Researcher: The target is a bacterial Uma2 family endonuclease: MKKSTSAKPESASVRATYQDVLDAPPHMVAEIVAGRLYTFPRPSPANAVARSGLGGLLNPSFQYGRGGPGGWWILNEPELHLSEDIVVPDLAGWRRERMPGIPSTAYFTLVPDWVCEVLSPSTRRLDLGGKSEIYARESVRHFWLVDPDARSLEAYALRDAAWLHIDTLFEDASVSLPPCEAGTFNLGDLWPPPAVHKDLPSKVRPRESKSHSEPELAESSK

The starting minibinder is: MSERIELVRLKILSEDEVEVTIRLPSGEELTVIPEFVDEENGERSYKVSAEVNGAKIEATGYGPADEIEDVVVKIKLLDGERLFVTLKPDQQ

Backbone model:
Amino acid sequence: MKKSTSAKPESASVRATYQDVLDAPPHMVAEIVAGRLYTFPRPSPANAVARSGLGGLLNPSFQYGRGGPGGWWILNEPELHLSEDIVVPDLAGWRRERMPGIPSTAYFTLVPDWVCEVLSPSTRRLDLGGKSEIYARESVRHFWLVDPDARSLEAYALRDAAWLHIDTLFEDASVSLPPCEAGTFNLGDLWPPPAVHKDLPSKVRPRESKSHSEPELAESSK
Amino acid sequence: MSERIELVRLKILSEDEVEVTIRLPSGEELTVIPEFVDEENGERSYKVSAEVNGAKIEATGYGPADEIEDVVVKIKLLDGERLFVTLKPDQQ
Repeated sequence: MKKSTSAKPESASVRATYQDVLDAPPHMVAEIVAGRLYTFPRPSPANAVARSGLGGLLNPSFQYGRGGPGGWWILNEPELHLSEDIVVPDLAGWRRERMPGIPSTAYFTLVPDWVCEVLSPSTRRLDLGGKSEIYARESVRHFWLVDPDARSLEAYALRDAAWLHIDTLFEDASVSLPPCEAGTFNLGDLWPPPAVHKDLPSKVRPRESKSHSEPELAESSK
Repeated sequence: MSERIELVRLKILSEDEVEVTIRLPSGEELTVIPEFVDEENGERSYKVSAEVNGAKIEATGYGPADEIEDVVVKIKLLDGERLFVTLKPDQQ
């Protein structure tokens, strides 16, 4: 006979769905964390420098095996569907033995071995809060936090459902941290040059514009 | 004895008050009640710091207490190891 399923809240409209992600404005990044939809504008220039730089520093050694061990997929902004959550880390990595080929879908359901978030004021709370919980719950083994404002990289390893701090490196330190110990890169390559100089663009003034590059934290109402 | 940090309880007491109970690797339980500390980017935060047997603990939640979705707990152990865990409110 029919089996009784666990009762769920009756309102499906309370929980965000993948259709809500697909319906988000195309200039926004959309995520679902604990049933709530979050949207963020595209990254700031500093965030973009760090994300692009890190990918470029890791892929030769770890994805392609050029001067390093290979054996990884290291991807920018993969859309991850993990249980009922949908997250888009700035970078994520899988060992090739776990993911011999990439999926044909627009998203990944296989849990990464490594995740990196590049922090910004608008995303910091979610990255440290609900997203870090998701990664721990799903058994992501390695978690990096890159902070362009602090010019830092914090590396964590999963230990018994908590994030054990491995190290924090600053400025132009040489990086050789789990899971990428076999390669070395200069952390300084992740940061833009120091602040604008006075002999810069007094001749090239920005137009008076009300556009903002500051990311905006969206709130979902449920 | 468990060698990991565990959430024992995170309980919303009121609009302005949440109670957090965690178990340290020593087996000792710590119960703290974060207080309103700061408002940044139009959002309230509630923080508490405590020390138990040399371990330093900081718990942070955001928003009114009755709307807190998670609490970030940072722990510095006596041997210098640092951990964090993000915990969800107690479900009734």

Modeller: All structures and outcomes here are computed predictions, with nothing measured in an experiment.

Researcher: The first substitution is Arg4 to Lys, in a binder loop where the arginine rests against target Asp160. What happens?

Modeller: It scores level with the starting design, which remains the template, the design each variant is built on and compared with. The binder shifts, and Lys4 only grazes target Asp160 and Ala161, so the original contact probably contributes little.

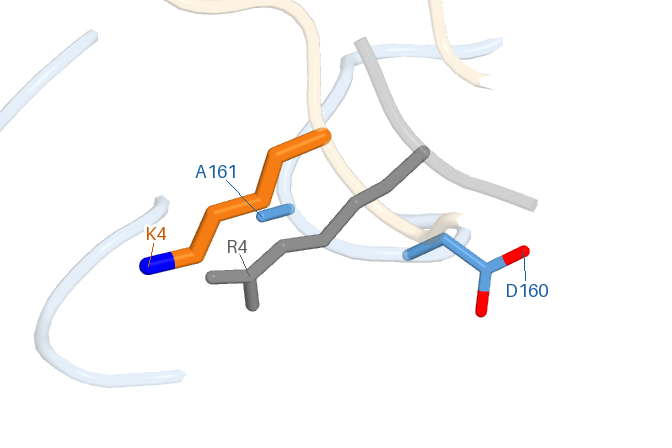
Binder Arg4 to Lys is shown near target Asp160 and Ala161, with the old side chain gray, the new one orange and target residues blue. These views use one predicted model apiece and draw its polar contacts as dashes; the text goes by what most predictions agree on, which may be fewer bonds.

Researcher: Binder Arg82 lies on a strand, touching target His165 and hydrogen bonding to it, both backbone to backbone and through a side chain. What about Arg82 to Lys?

Modeller: The two designs score about the same. Lysine keeps the packing and backbone bond, and the lost side-chain bond appears dispensable.

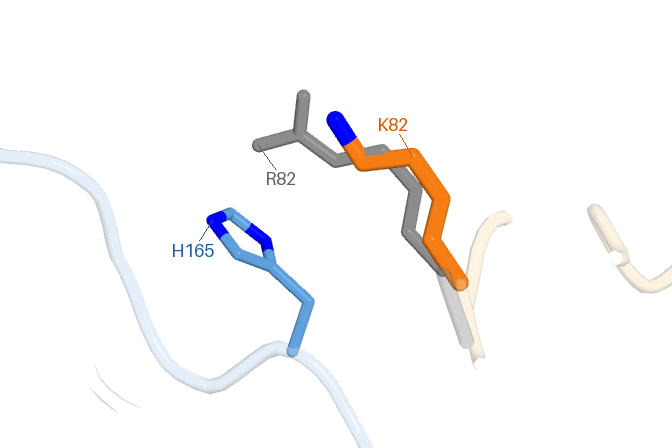
Binder Arg82 to Lys is shown beside target His165.

Researcher: Glu3 to Lys reverses the charge of a binder loop residue that just brushes target Asp160. Does that matter?

Modeller: The variant ties with the template. Lys3 also only brushes that aspartate, perhaps too loosely for opposite charges to help.

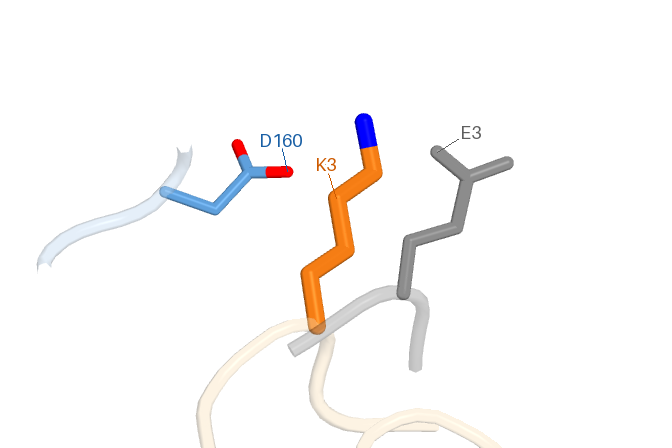
Binder Glu3 to Lys is shown near target Asp160.

Researcher: And Tyr62 to Trp, on a binder strand where the tyrosine lies against target Arg125?

Modeller: It scores on a par with the template. Tryptophan lies against the same arginine, while binder Glu43 stops packing there. Either aromatic ring seems a suitable surface for an arginine side chain.

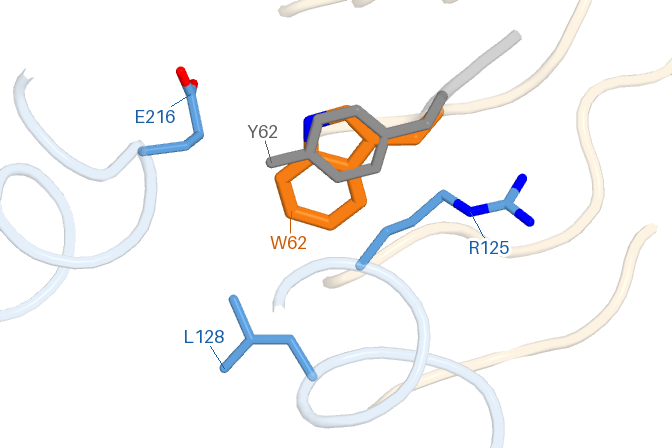
Binder Tyr62 to Trp is shown with target Arg125, Leu128 and Glu216.

Researcher: Binder Phe84 nestles against target Ser132, Tyr156 and Trp163, and its backbone hydrogen bonds to that of Trp163. How does Phe84 to Val fare?

Modeller: It scores far below the template, and the binder can no longer be placed reliably on the target. Valine suits strands, but is probably too short to reach across the target's aromatic side chains. Phe84 stays.

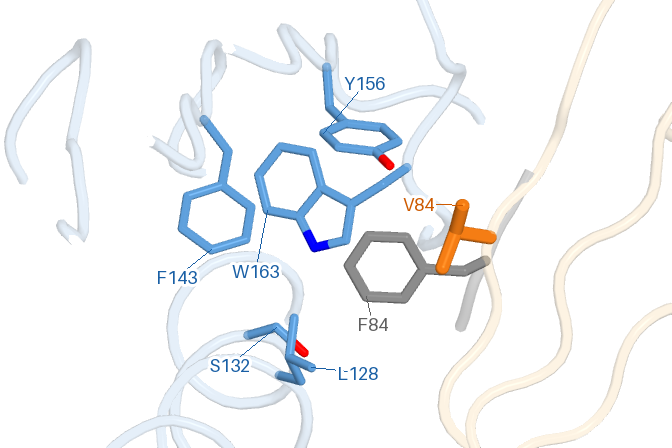
Binder Phe84 to Val is shown among target Leu128, Ser132, Phe143, Tyr156 and Trp163.

Researcher: Back at binder Arg82, with its packing and hydrogen bonds to target His165, what does Arg82 to Gln do?

Modeller: This one scores even with the template, which is unchanged. Only the backbone bond to the histidine survives, suggesting that strand pairing matters more here than charge.

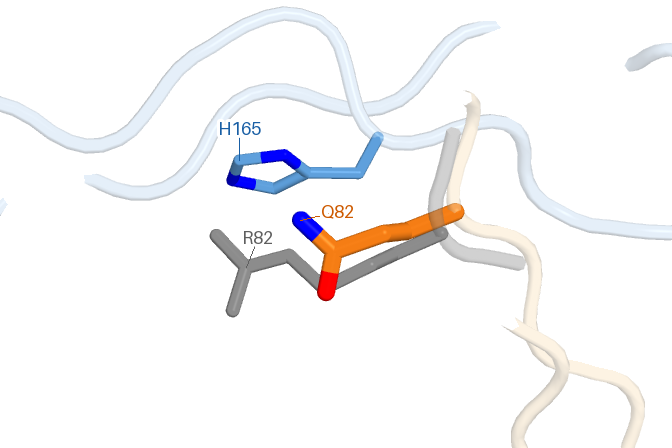
Binder Arg82 to Gln is shown beside target His165.

Researcher: Next come Asp70 to Glu, Lys76 to Val and Thr86 to Val, all on binder strands. Asp70 touches target Gly129, and Lys76 has no lasting target contact. Thr86 sits against target Gly129 and Glu133, hydrogen bonding to target Ser132 and the Leu128 backbone.

Modeller: Together they score above the template, and all three are carried forward. Glu70 still touches target Gly129, and adds a salt bridge to target Arg125 and a hydrogen bond to the target's Gly130 backbone. Val86 keeps the threonine's packing without its hydrogen bonds. Elsewhere, binder Glu3 gains a salt bridge to target Arg159, and binder Glu43 stops packing against target Arg125. Glutamate's longer reach toward the target helix may explain the gain, but no substitution is tested alone.

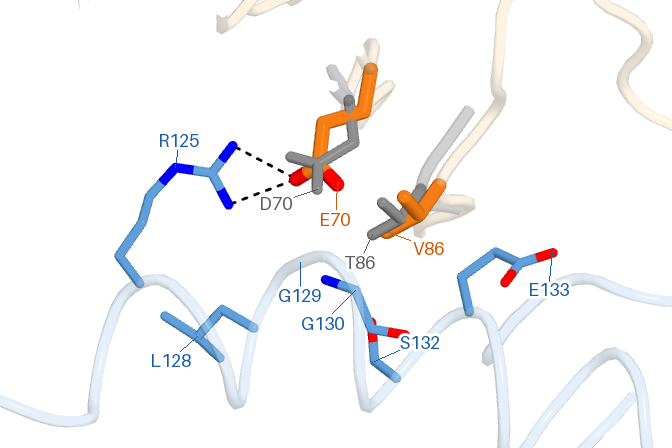
Binder Thr86 to Val and Asp70 to Glu are shown with target Arg125, Leu128, Gly129, Gly130, Ser132 and Glu133.

Researcher: In this template, binder Arg82 has the same contacts with target His165 as before. What comes of Arg82 to Lys here?

Modeller: This time it scores above the template and replaces it. Lys82 again keeps the backbone bond and packing. Binder Arg4 now rests against target Ala161, while binder Glu3 loses its bridge to target Arg159. The benefit seems to depend on the surrounding sequence, and the local contacts don't explain it.

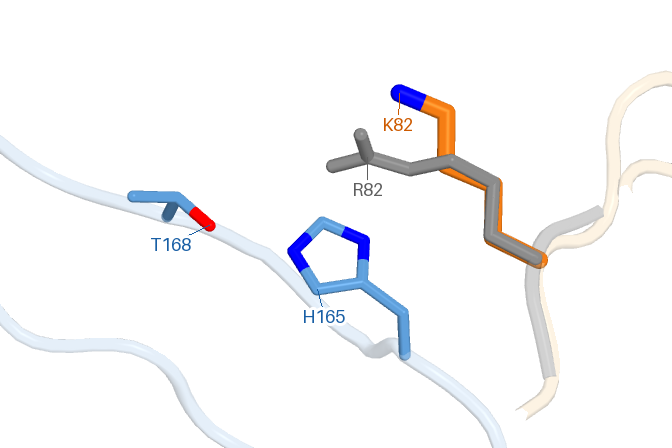
Binder Arg82 to Lys is shown with target His165 and Thr168.

Researcher: Now take Glu70 to Arg, Leu83 to Val and Lys88 to Arg. Binder Glu70 engages target Arg125, Gly129 and Gly130, binder Leu83 leans on target Leu164, and binder Lys88 reaches target Glu133 from a loop.

Modeller: That combination scores far below the template, with no dependable binding arrangement from which to read contacts. Arg70 would bring a positive charge near target Arg125, so repulsion is plausible, though the other substitutions may share the blame.

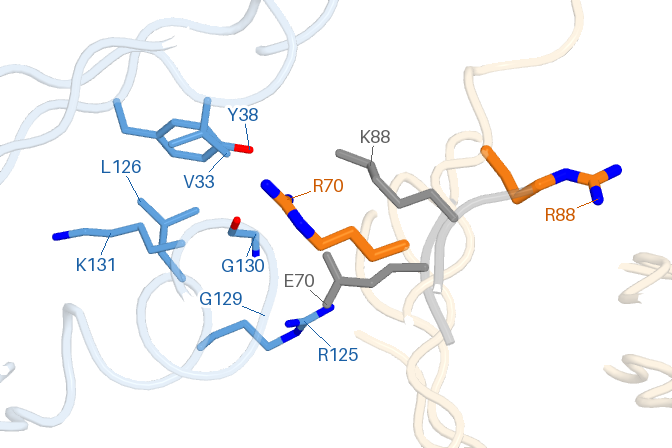
Binder Glu70 to Arg and Lys88 to Arg are overlaid on the template's pose, with target residues including Arg125, Gly129 and Lys131.

Researcher: What about Glu43 to Asp, Glu69 to Val and Glu70 to Gln? From the binder's strands, Glu43 and Glu70 form salt bridges with target Arg125, and Glu69 forms one with target Arg36.

Modeller: The variant scores far below the template. The binder shifts and all those bridges disappear, leaving Asp43 and Val69 hardly in contact with the arginines. Gln70 retains the contacts with target Gly129 and Gly130, while binder Arg4 leaves target Ala161. Losing so much charge pairing at once is the likely cause.

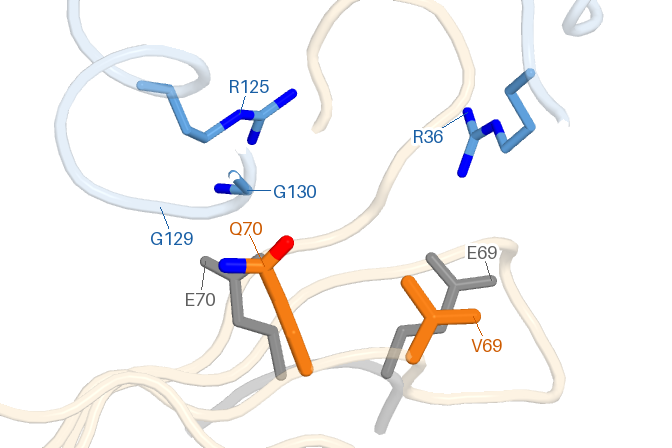
Binder Glu70 to Gln and Glu69 to Val are shown with target Arg36, Arg125, Gly129 and Gly130.

Researcher: Another variant combines Glu70 to Tyr, Glu81 to Phe and Leu83 to His. Binder Glu70 pairs with target Arg125 and binder Glu81 with target Arg159, while binder Glu81 and Leu83 both touch target Leu164.

Modeller: It too scores far below the template. Tyr70 lies against target Gly129 and Gly130, and Phe81 against target Leu164, but neither can form a salt bridge. His83 only skims the target strand. The binder shifts, so its Asp38 and Glu40 pair with target Arg125 in place of Glu43, and its Phe84 meets target Leu128. These new contacts apparently cannot offset the lost pairing and packing.

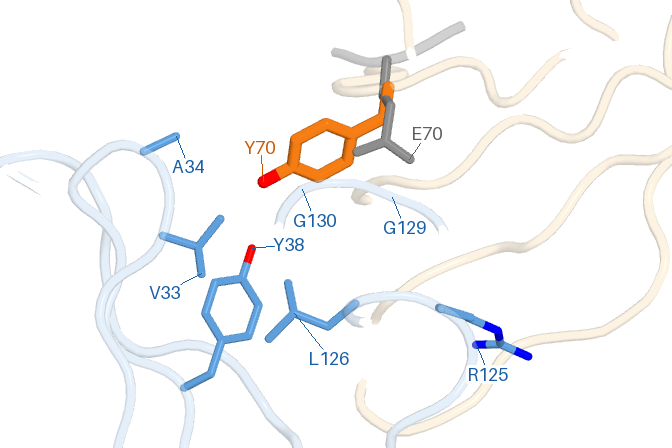
Binder Glu70 to Tyr is shown with target residues including Tyr38, Arg125, Gly129 and Gly130.

Researcher: Binder Gly61 sits in a strand and makes no consistent contact with the target. What does Gly61 to Ala bring?

Modeller: It scores above the template and becomes the new one. Ala61 has no consistent target contact either, so the interface offers no explanation. Alanine is less flexible than glycine and may steady the strand carrying binder Tyr62.

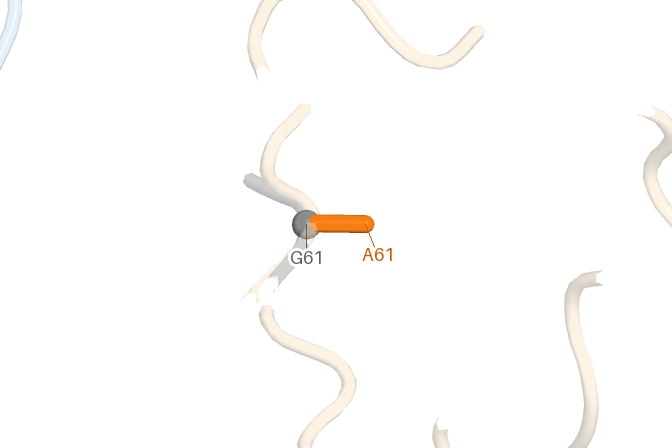
Binder Gly61 to Ala is shown, with no target residue near enough to draw.

Researcher: How about Leu83 to Met alone, where the binder's leucine meets target Leu164?

Modeller: It scores about even, so Leu83 stays. Methionine meets the same target leucine, and seems to supply comparable hydrophobic packing.

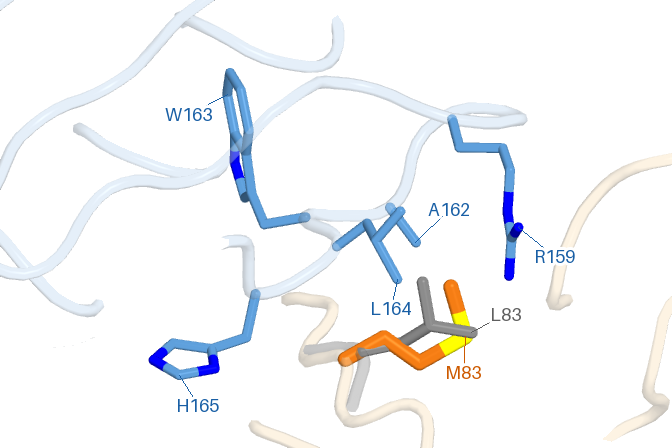
Binder Leu83 to Met is shown with target Arg159, Ala162, Trp163, Leu164 and His165.

Researcher: Consider Glu43 to Met, Val72 to Leu and Glu81 to Asp. Binder Glu43 bridges to target Arg125, and binder Val72 grazes target Leu128 from a strand. Binder Glu81 bridges to target Arg159 and touches target Leu164.

Modeller: The set scores level with the template and is not kept. Asp81 preserves the glutamate's contacts, Leu72 settles against target Leu128, and binder Glu3 and Arg4 meet target Asp160. Met43 merely brushes target Arg36, and neither it nor binder Glu70 bridges to target Arg125. The added packing may compensate, or those bridges may matter less than they appear to.

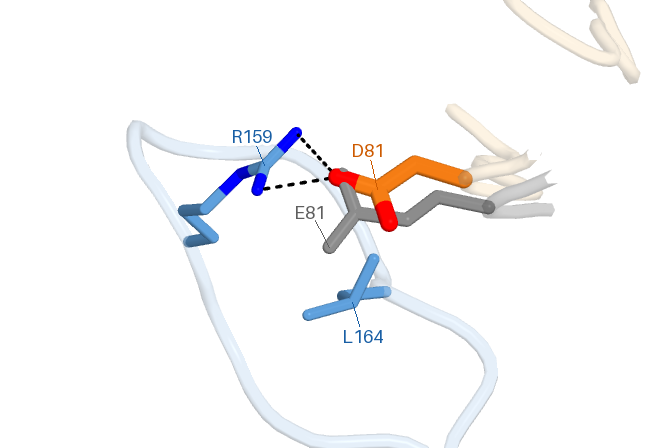
Binder Glu81 to Asp is shown with target Arg159 and Leu164.

Researcher: And Phe84 to Met, where the binder's ring sits against target Ser132, Tyr156 and Trp163?

Modeller: It scores much like the template, which keeps Phe84. Methionine loses target Ser132 but holds the backbone bond and the packing against both aromatic residues. Set beside valine, this suggests that hydrophobic reach matters more than having a ring.

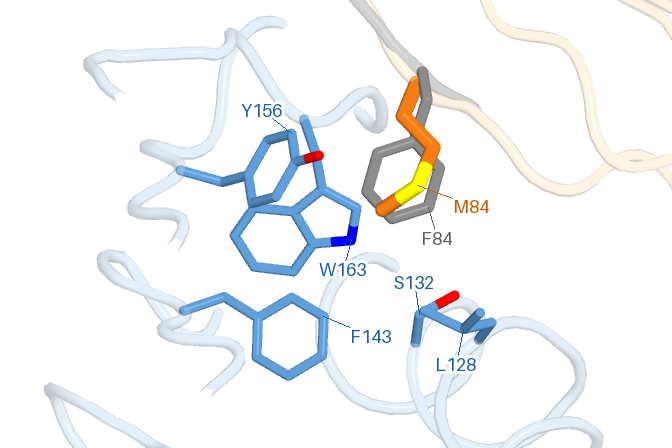
Binder Phe84 to Met is shown among target Leu128, Ser132, Phe143, Tyr156 and Trp163.

Researcher: Which design is best overall?

Modeller: The one carrying Gly61 to Ala, Asp70 to Glu, Lys76 to Val, Arg82 to Lys and Thr86 to Val. It scores far above the start, with a confidently predicted interface.

Its sequence is: MSERIELVRLKILSEDEVEVTIRLPSGEELTVIPEFVDEENGERSYKVSAEVNGAKIEATAYGPADEIEEVVVKIVLLDGEKLFVVLKPDQQ

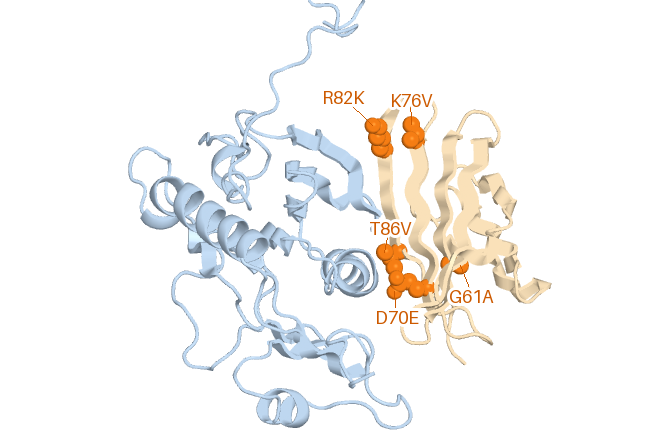
The final complex is shown with the target pale blue, the binder pale orange and the side chains that differ from the start as orange spheres.

Researcher: What does this target want from a binder?

Modeller: The predictions favor a binder strand whose backbone pairs with target His165 and Trp163, here through positions 82 and 84. They favor a long hydrophobic side chain at 84, Phe or Met, with Leu or Met at 83. Position 82 is tolerant, with lysine ahead only in the later template.

Around that strand, the favored design sets acids against the target's arginines: binder Glu43 and Glu70 at Arg125, Glu69 at Arg36 and Glu81 at Arg159, though their separate contributions are unresolved. It also has an aromatic ring at binder position 62, alanine beside it at 61, and a compact valine at 86 against the target helix.

The predictions disfavor shortening binder position 84 to valine. They also disfavor every combination that removes the acid at 70, although each of those alters other interface residues too.